# Reshaping a minibinder for an alpha-beta barrel protein

The target is a stress responsive alpha-beta barrel domain protein from Puniceicoccales.

Target sequence: MLVHTVLFWLNKDVDGPGQTDFRIALESLKSIETAEAVYIGVPAPTEERPVVDTSYDFALTCIFKSIADHDAYQDHPIHHQFLAENKEKFKRVKVFDAQ

Starting binder: SEAIIRSIERQLDVLEDFPDEELPAALGYFQRLIAFQAEGSPIARRFGEEGRRIAERVTDPREQVAELRRLFDERYLEPLRQ

Predicted complex (target, then binder):
């Protein structure tokens, strides 16, 4: 199992409708059949603690059965379109891949 | 083939889960996804063309998604199962 976690910080000029459009684009990644599961979230309203980082705008967590399925996801037309339409919105992106 | 049909099925599943106020924007995004897939898939091209005809005659976004699902089930999913 590969757990692929991505944190997105969007440019400051992305307004409320722009944030909604970005969330729609993230939801579209659920359509990529090589992923076992895809979760999209925002910082949760859990109790504040020094170790909790809530500075990101969106979190994407994907579960893959294998690295090959992850690689197929990265090459999928839906993933290419996601990047083509949205990568200019990224201020910062941070990726954690764990197995 | 079967992979593109499953991809379209998943796209419809995701569309159906959007709330009404977001569905017009979601439909626009998913129409662009299908158009991009159409460059490499005759199945996606045919589905995209039929979807555009639905959009021309059905203005309510929720009804549009329902028509897309019926089209998909009848002309794409059901024939695959045979």
């Amino acid at each position: 199992m590969l757990v692929h976690t991505v944190l997105f910080w969007l440019n400051k000029d992305v307004d409320g409708p722009g944030q909604t459009d970005f969330r729609i684009a993230l939801e579209s990644l659920k359509s990529i059949e090589t992923a076992e599961a895809v979760y999209i979230g925002v910082p949760a309203p859990t109790e504040e603690r020094p170790v909790v980082d809530t500075s990101y705008d969106f979190a994407l967590t994907c579960i893959f059965k294998s690295i090959a399925d992850h690689d197929a996801y990265q090459d999928h037309p839906i993933h290419h379109q996601f990047l083509a339409e949205n990568k200019e919105k990224f201020k910062r992106v941070k990726v954690f891949d764990a197995q | 083939s079967e992979a593109i049909i499953r991809s379209i099925e998943r796209q419809l599943d995701v569309l159906e889960d959007f709330p009404d106020e977001e569905l017009p924007a979601a439909l626009g995004y998913f129409q662009r996804l299908i158009a991009f897939q159409a460059e490499g898939s005759p199945i996606a091209r045919r589905f995209g063309e039929e979807g555009r005809r639905i959009a021309e005659r059905v203005t309510d976004p929720r009804e549009q998604v329902a028509e897309l699902r019926r089209l998909f089930d009848e002309r794409y999913l059901e024939p695959l199962r045979q």

All structures and binding effects here are computed predictions, not measurements.

## 1. Ala25→Met + Phe30→Met + Leu33→Phe

On the binder's second helix, Ala25 grazes target Asp21 and Ile24, Phe30 meets target Ser28, and Leu33 rests against target Ile78 and Gln81. Do these replacements strengthen the binder's hold?

Prediction: No, binding gets far weaker, so the starting design remains the reference. No reliable bound structure emerges to show which replacement is responsible.

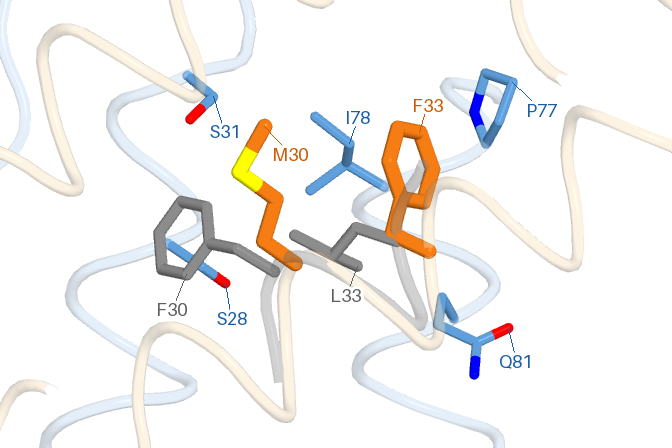
Leu33→Phe + Phe30→Met near target Ser28, Ile78 and Gln81, with old side chains gray, new ones orange and target residues blue. These views use one predicted model apiece and draw its polar contacts as dashes; a bond that most other predictions lack is treated as absent in the text.

## 2. Ala25→Asn + Ala26→Met + Tyr29→His

Both alanines brush target Ile24, while Tyr29 covers target Ile24, Ala25, Ser28 and Glu85. Does this variant tighten or loosen the modelled complex?

Prediction: It loosens it greatly. All three new residues contact target Ile24, Met26 also reaches target Glu27 and Ser28, and His29 hydrogen-bonds to that serine. But His29 loses target Glu85, and the additions may not compensate for tyrosine's broader coverage.

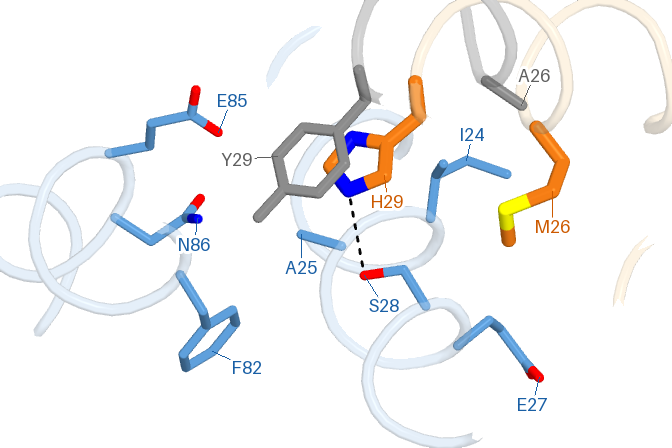
Tyr29→His + Ala26→Met near target Ile24, Glu27, Ser28 and Glu85.

## 3. Gln11→Gly + Leu33→Ser + Phe36→Tyr

Gln11 touches target Ser31 and Ile78, Leu33 meets target Ile78 and Gln81, and Phe36 lies against target Pro77, His80 and Gln81. Do these replacements leave affinity intact?

Prediction: No, affinity actually increases, and this variant becomes the reference. Gly11 makes a backbone hydrogen bond with target Ser31, Ser33 hydrogen-bonds to target Gln81, and Tyr36 retains target Pro77 and Gln81. Binder Ser7 and Arg10 also gain hydrogen bonds to the target backbone, at Ser31 and Ile32 respectively. Smaller side chains may let the helices settle closer, though no single replacement can take the credit.

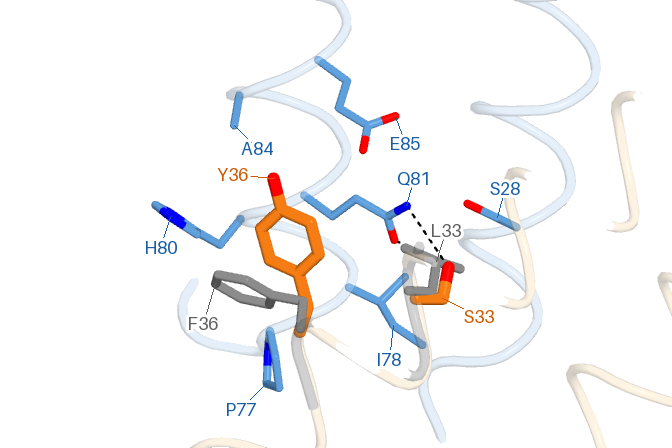
Phe36→Tyr + Leu33→Ser near target Pro77, Ile78 and Gln81.

## 4. Ser7→His + Phe18→Tyr

Ser7, on the first helix, hydrogen-bonds to target Ser31's backbone; Phe18, in the following loop, leans on target Ile24 and Glu27. Does this pair strengthen binding?

Prediction: No, binding weakens sharply, with no dependable complex. Histidine may be too bulky for serine's place, or tyrosine's added hydroxyl may be poorly accommodated.

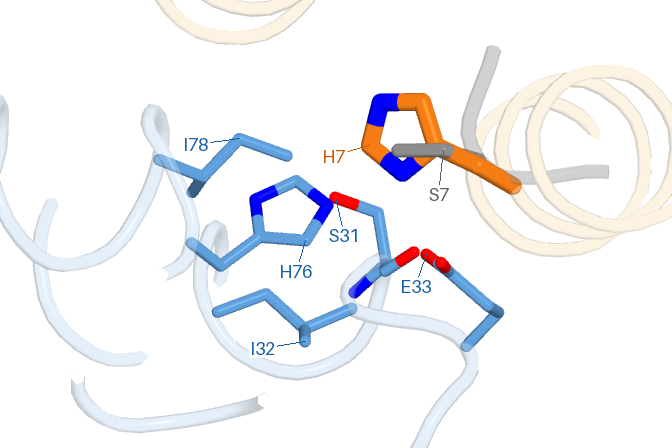
Ser7→His near target Ser31, Glu33 and His76.

## 5. Tyr29→Pro + Ser33→Gly + Gln37→Pro

Tyr29 now spans target Ile24, Ala25, Ser28 and Gln81. Ser33 bonds to that glutamine, and Gln37 touches target Pro77 and Ile78. Does the modelled complex tighten or loosen?

Prediction: It loosens drastically, leaving no convincing arrangement. Proline and glycine both disfavor helices, so the second helix probably suffers.

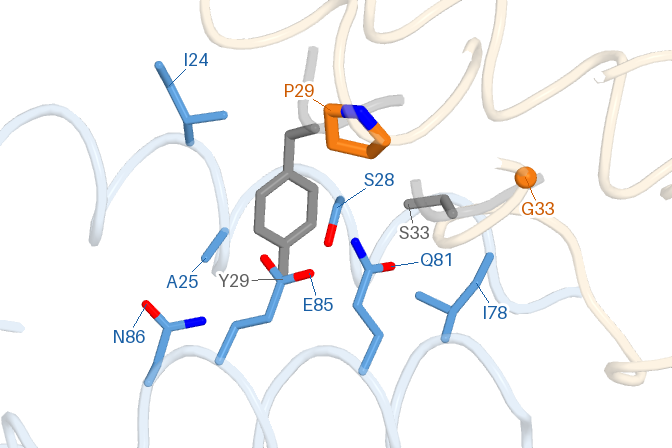
Tyr29→Pro + Ser33→Gly, overlaid on the reference pose, near target Ile24, Ser28 and Gln81.

## 6. Arg10→Leu + Tyr29→Gly + Ser33→Tyr

Arg10 hydrogen-bonds to the target backbone at Ile32 and Ala35, while binder Tyr29 and Ser33 both engage target Gln81. Does affinity survive these replacements?

Prediction: No, it drops steeply. The binder sits differently, with Leu10 on target Ile78 and Tyr33 against target Thr34, Ala72 and His76. Removing anchors from both helices likely undoes the original fit.

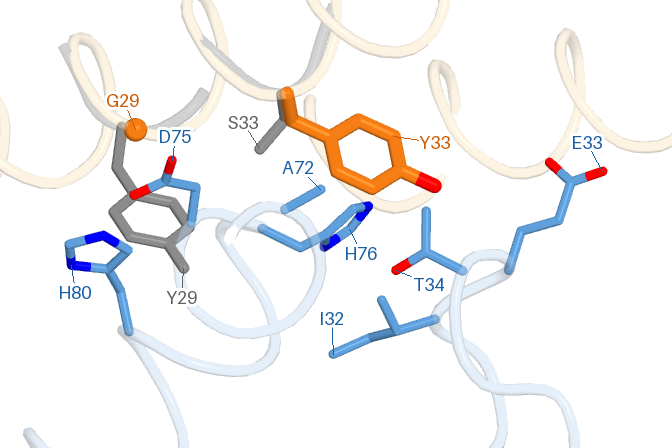
Tyr29→Gly + Ser33→Tyr near target Thr34, Ala72 and His76, with the reference overlaid on the new pose.

## 7. Tyr29→Gln + Tyr36→Leu + Gln37→Arg

Tyr29 bridges two target helices at Ile24 and Gln81, while binder Tyr36 and Gln37 share target Pro77. Do these replacements strengthen the hold?

Prediction: No, binding gets much weaker, and the binder cannot be placed reliably. Losing two aromatic surfaces is one plausible cause.

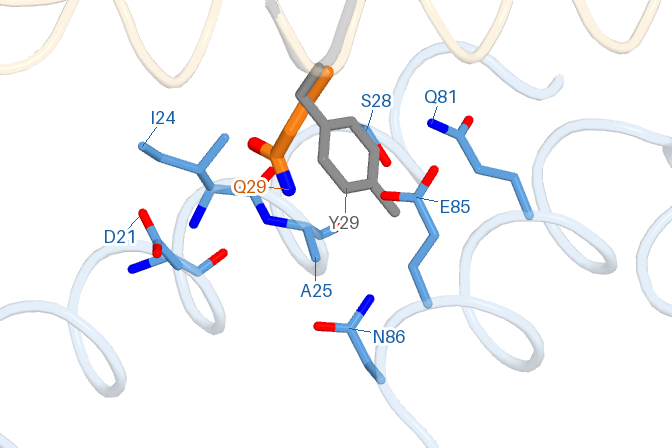
Tyr29→Gln, overlaid on the reference pose, near target Ile24, Ser28 and Gln81.

## 8. Arg10→Ala + Glu22→Ala + Tyr36→Gln

Arg10 grips the target loop around Ile32, Glu22 forms a salt bridge with target Arg23, and Tyr36 covers target Pro77 and Gln81. Does this variant tighten or loosen the complex?

Prediction: It loosens it severely, with no clear binding geometry. Alanine cannot reproduce arginine's hydrogen bonds, which may matter alongside the lost ring.

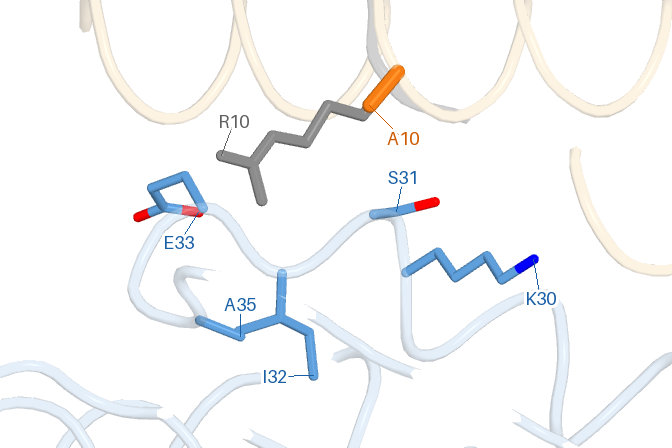
Arg10→Ala, overlaid on the reference pose, near target Ile32, Glu33 and Ala35.

## 9. Gly11→Ala + Phe18→Val + Ala26→Thr

Gly11 has a backbone hydrogen bond with target Ser31, while binder Phe18 and Ala26 contact target Ile24. Is affinity left intact?

Prediction: No, it falls heavily, and no trustworthy structure results. Even a methyl group might crowd position 11, while valine offers less surface than phenylalanine.

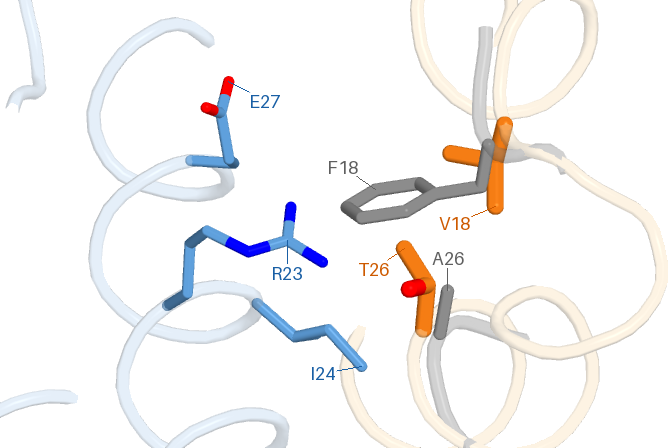
Phe18→Val + Ala26→Thr, overlaid on the reference pose, near target Arg23, Ile24 and Glu27.

## 10. Glu22→Leu + Gln37→Met

Glu22 touches target Thr20 and pairs with target Arg23. Farther along the second helix, Gln37 meets target Pro77 and Ile78. Do these replacements strengthen the hold?

Prediction: Yes, binding strengthens, and this variant becomes the reference. Met37 keeps both neighbors and adds target His76, while Leu22 gives up the salt bridge and only skims target Thr20 and Ile24. Binder Ser7 gains a hydrogen bond to target His76, and binder Arg10 gains one to target Glu33's backbone. Flexible, nonpolar methionine plausibly suits the proline and isoleucine patch, but its effect cannot be separated from leucine's.

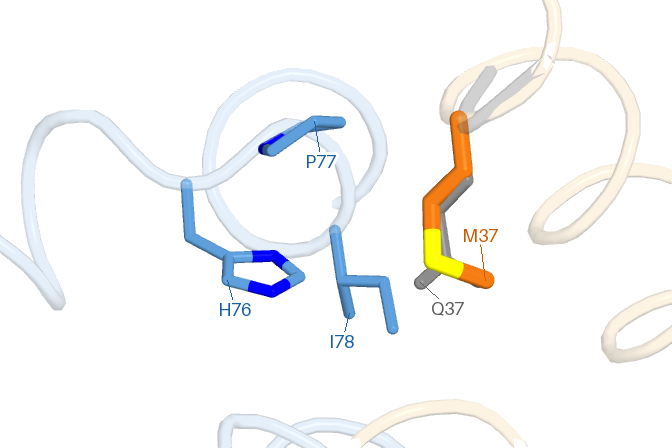
Gln37→Met near target His76, Pro77 and Ile78.

## 11. Glu9→Asn + Asp60→Ser + Leu80→Ala

These residues, on the first helix, a loop and the fourth helix, make no lasting target contact. Does replacing them tighten or loosen the complex?

Prediction: Neither; modelled binding is about the same, and the reference stays. The new residues also lie off the interface, which likely explains this.

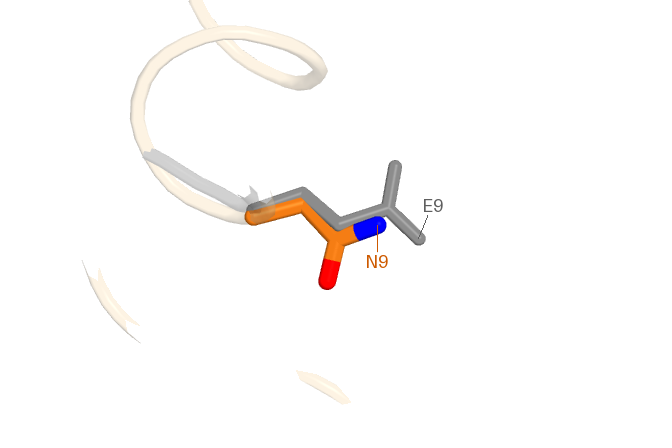
Glu9→Asn, with no target residue close enough to draw.

## 12. Ser7→Thr + Ser33→Thr + Arg75→Lys

Ser7 hydrogen-bonds to target Ser31 and His76, Ser33 engages target Ile78 and Gln81, and Arg75 has no regular target partner. Do these conservative replacements preserve affinity?

Prediction: No, affinity drops sharply. Thr33 keeps serine's contacts, but Thr7 switches to target Glu33, and binder Arg10 loses its hydrogen bonds to the target backbone. The extra methyl at position 7 may disturb that network.

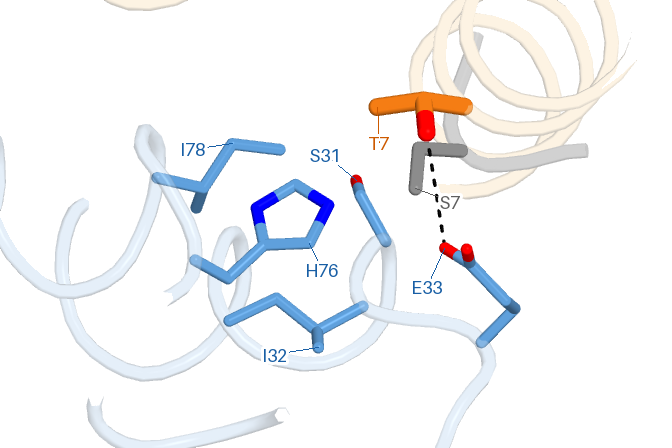
Ser7→Thr near target Ser31, Glu33 and His76.

## 13. Ala3→Tyr + Ser7→Leu + Tyr36→Leu

Ala3 grazes target Glu33, Ser7 links target Ser31 and His76, and Tyr36 rests on target Pro77 and Gln81. Does this variant bind more strongly?

Prediction: No, it binds far more weakly, without a settled placement. Leucine lacks serine's hydroxyl and, like histidine and threonine, may be too large for position 7.

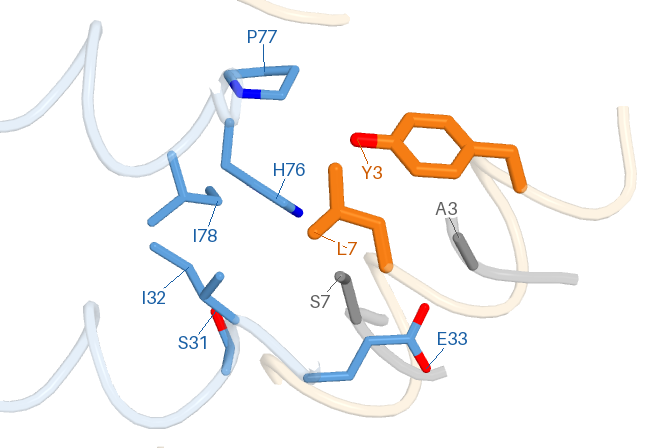
Ser7→Leu + Ala3→Tyr near target Ser31, Glu33 and His76.

## 14. Arg57→Ser + Leu80→Ala

Neither residue, on the third and fourth helices respectively, consistently touches the target. Does shortening them tighten or loosen the complex?

Prediction: Neither; binding is essentially unchanged, and the reference stands. The shorter side chains also miss the target, presumably leaving the interface undisturbed.

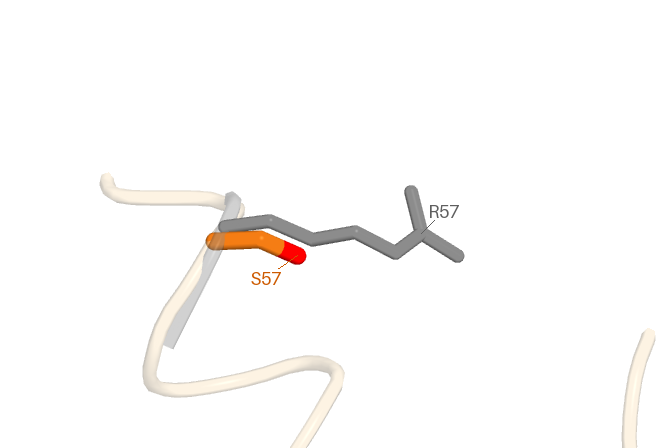
Arg57→Ser, with no target residue within drawing range.

## 15. Gly11→Ser + Ala26→Phe + Tyr36→Ala

Gly11 bonds to target Ser31, Ala26 brushes target Ile24, and Tyr36 covers target Pro77 and Gln81. Does affinity remain intact?

Prediction: No, it falls a long way. Ser11 hydrogen-bonds to target Ser31 and Phe26 reaches target Ile24, Glu27 and Ser28. However, target Gln81 loses its contact with position 36 and its backbone hydrogen bond with binder Tyr29. Added bulk may shift the helices, compounding the missing ring.

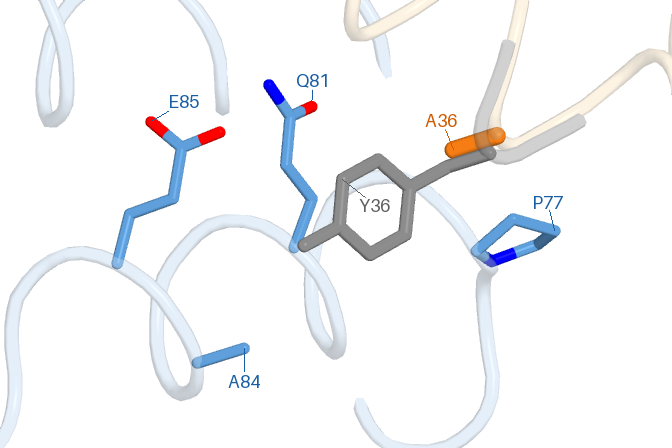
Tyr36→Ala near target Pro77 and Gln81.

## 16. Ala38→Gly + Arg45→Ala

Ala38, on the second helix, and Arg45, on the third, lack persistent target contacts. Does trimming them strengthen the hold?

Prediction: No, binding stays roughly where it was, probably because neither new residue engages the target either. The reference is kept.

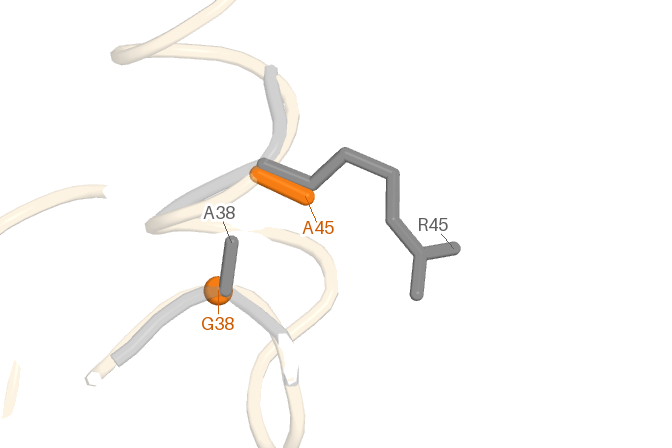
Ala38→Gly + Arg45→Ala, with no target residue near enough to show.

## 17. Ala25→Ser + Arg32→Asp

Binder Ala25 lightly touches target Asp21 and Ile24, and Arg32 forms a salt bridge with target Glu85. Does this pair tighten or loosen the modelled complex?

Prediction: It loosens it greatly. Ser25 keeps the same faint contacts, but Asp32 puts a negative charge beside target Glu85. Trading attraction for repulsion is the likeliest explanation.

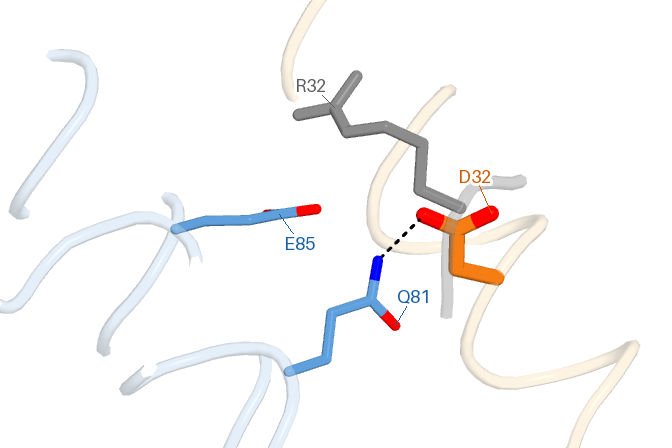
Arg32→Asp near target Gln81 and Glu85.

## 18. Tyr29→Ser + Tyr36→Asn

Tyr29 lies across target Ile24, Ala25, Ser28 and Gln81, and Tyr36 across target Pro77 and Gln81. Do smaller polar residues leave affinity intact?

Prediction: No, affinity plunges, and no credible complex forms. Polar groups alone apparently cannot stand in for this pair of rings.

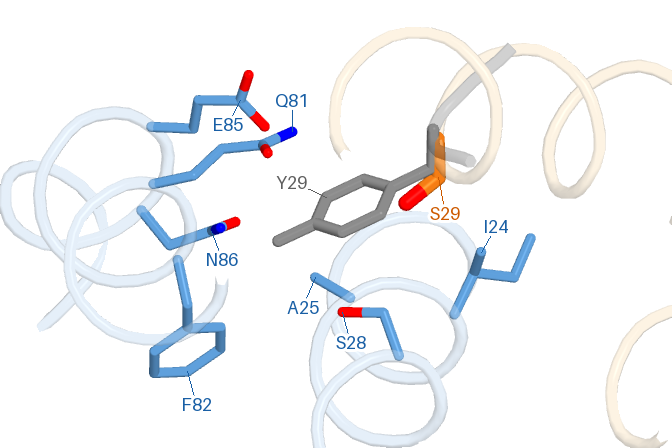
Tyr29→Ser near target Ile24, Ala25, Ser28 and Gln81.

## What this target wants from a binder

The best design is variant 10, predicted to bind far better than the start. It carries Gln11→Gly + Glu22→Leu + Leu33→Ser + Phe36→Tyr + Gln37→Met.

Final binder: SEAIIRSIERGLDVLEDFPDELLPAALGYFQRSIAYMAEGSPIARRFGEEGRRIAERVTDPREQVAELRRLFDERYLEPLRQ

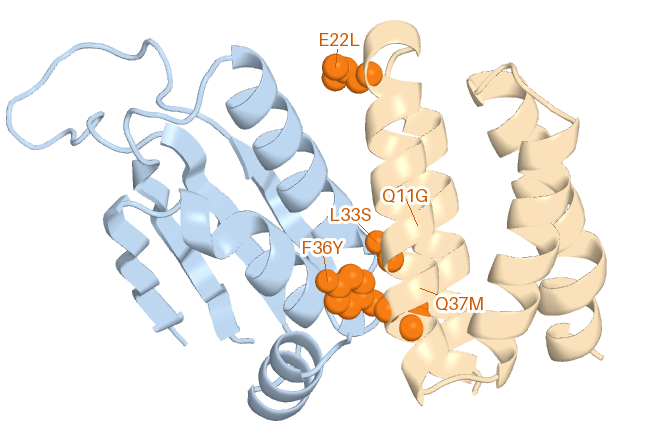
The final complex, with the target pale blue, the binder pale orange and side chains that differ from the start as orange spheres.

On the binder's first helix, the predictions favor small residues, Ser7 and Gly11, against target Ser31, with Arg10 hydrogen-bonding to the target backbone at Ile32, Glu33 and Ala35. Binder Val14 and Phe18 add nonpolar surface along the target helix from Ile24 to Lys30.

On the second helix, they favor aromatic rings at 29 and 36, a positive charge at 32 facing target Glu85, a small hydrogen-bonding residue at 33 for target Gln81, and methionine at 37 against target His76, Pro77 and Ile78. The salt bridge at 22 appears dispensable.

The predictions argue against extra bulk at 7 or 11, helix breakers within the interface on the second helix, an acid at 32, and losing Arg10 or the tyrosines. Replacements away from the interface change little. Because every variant combines replacements, each preference for a single position remains an inference.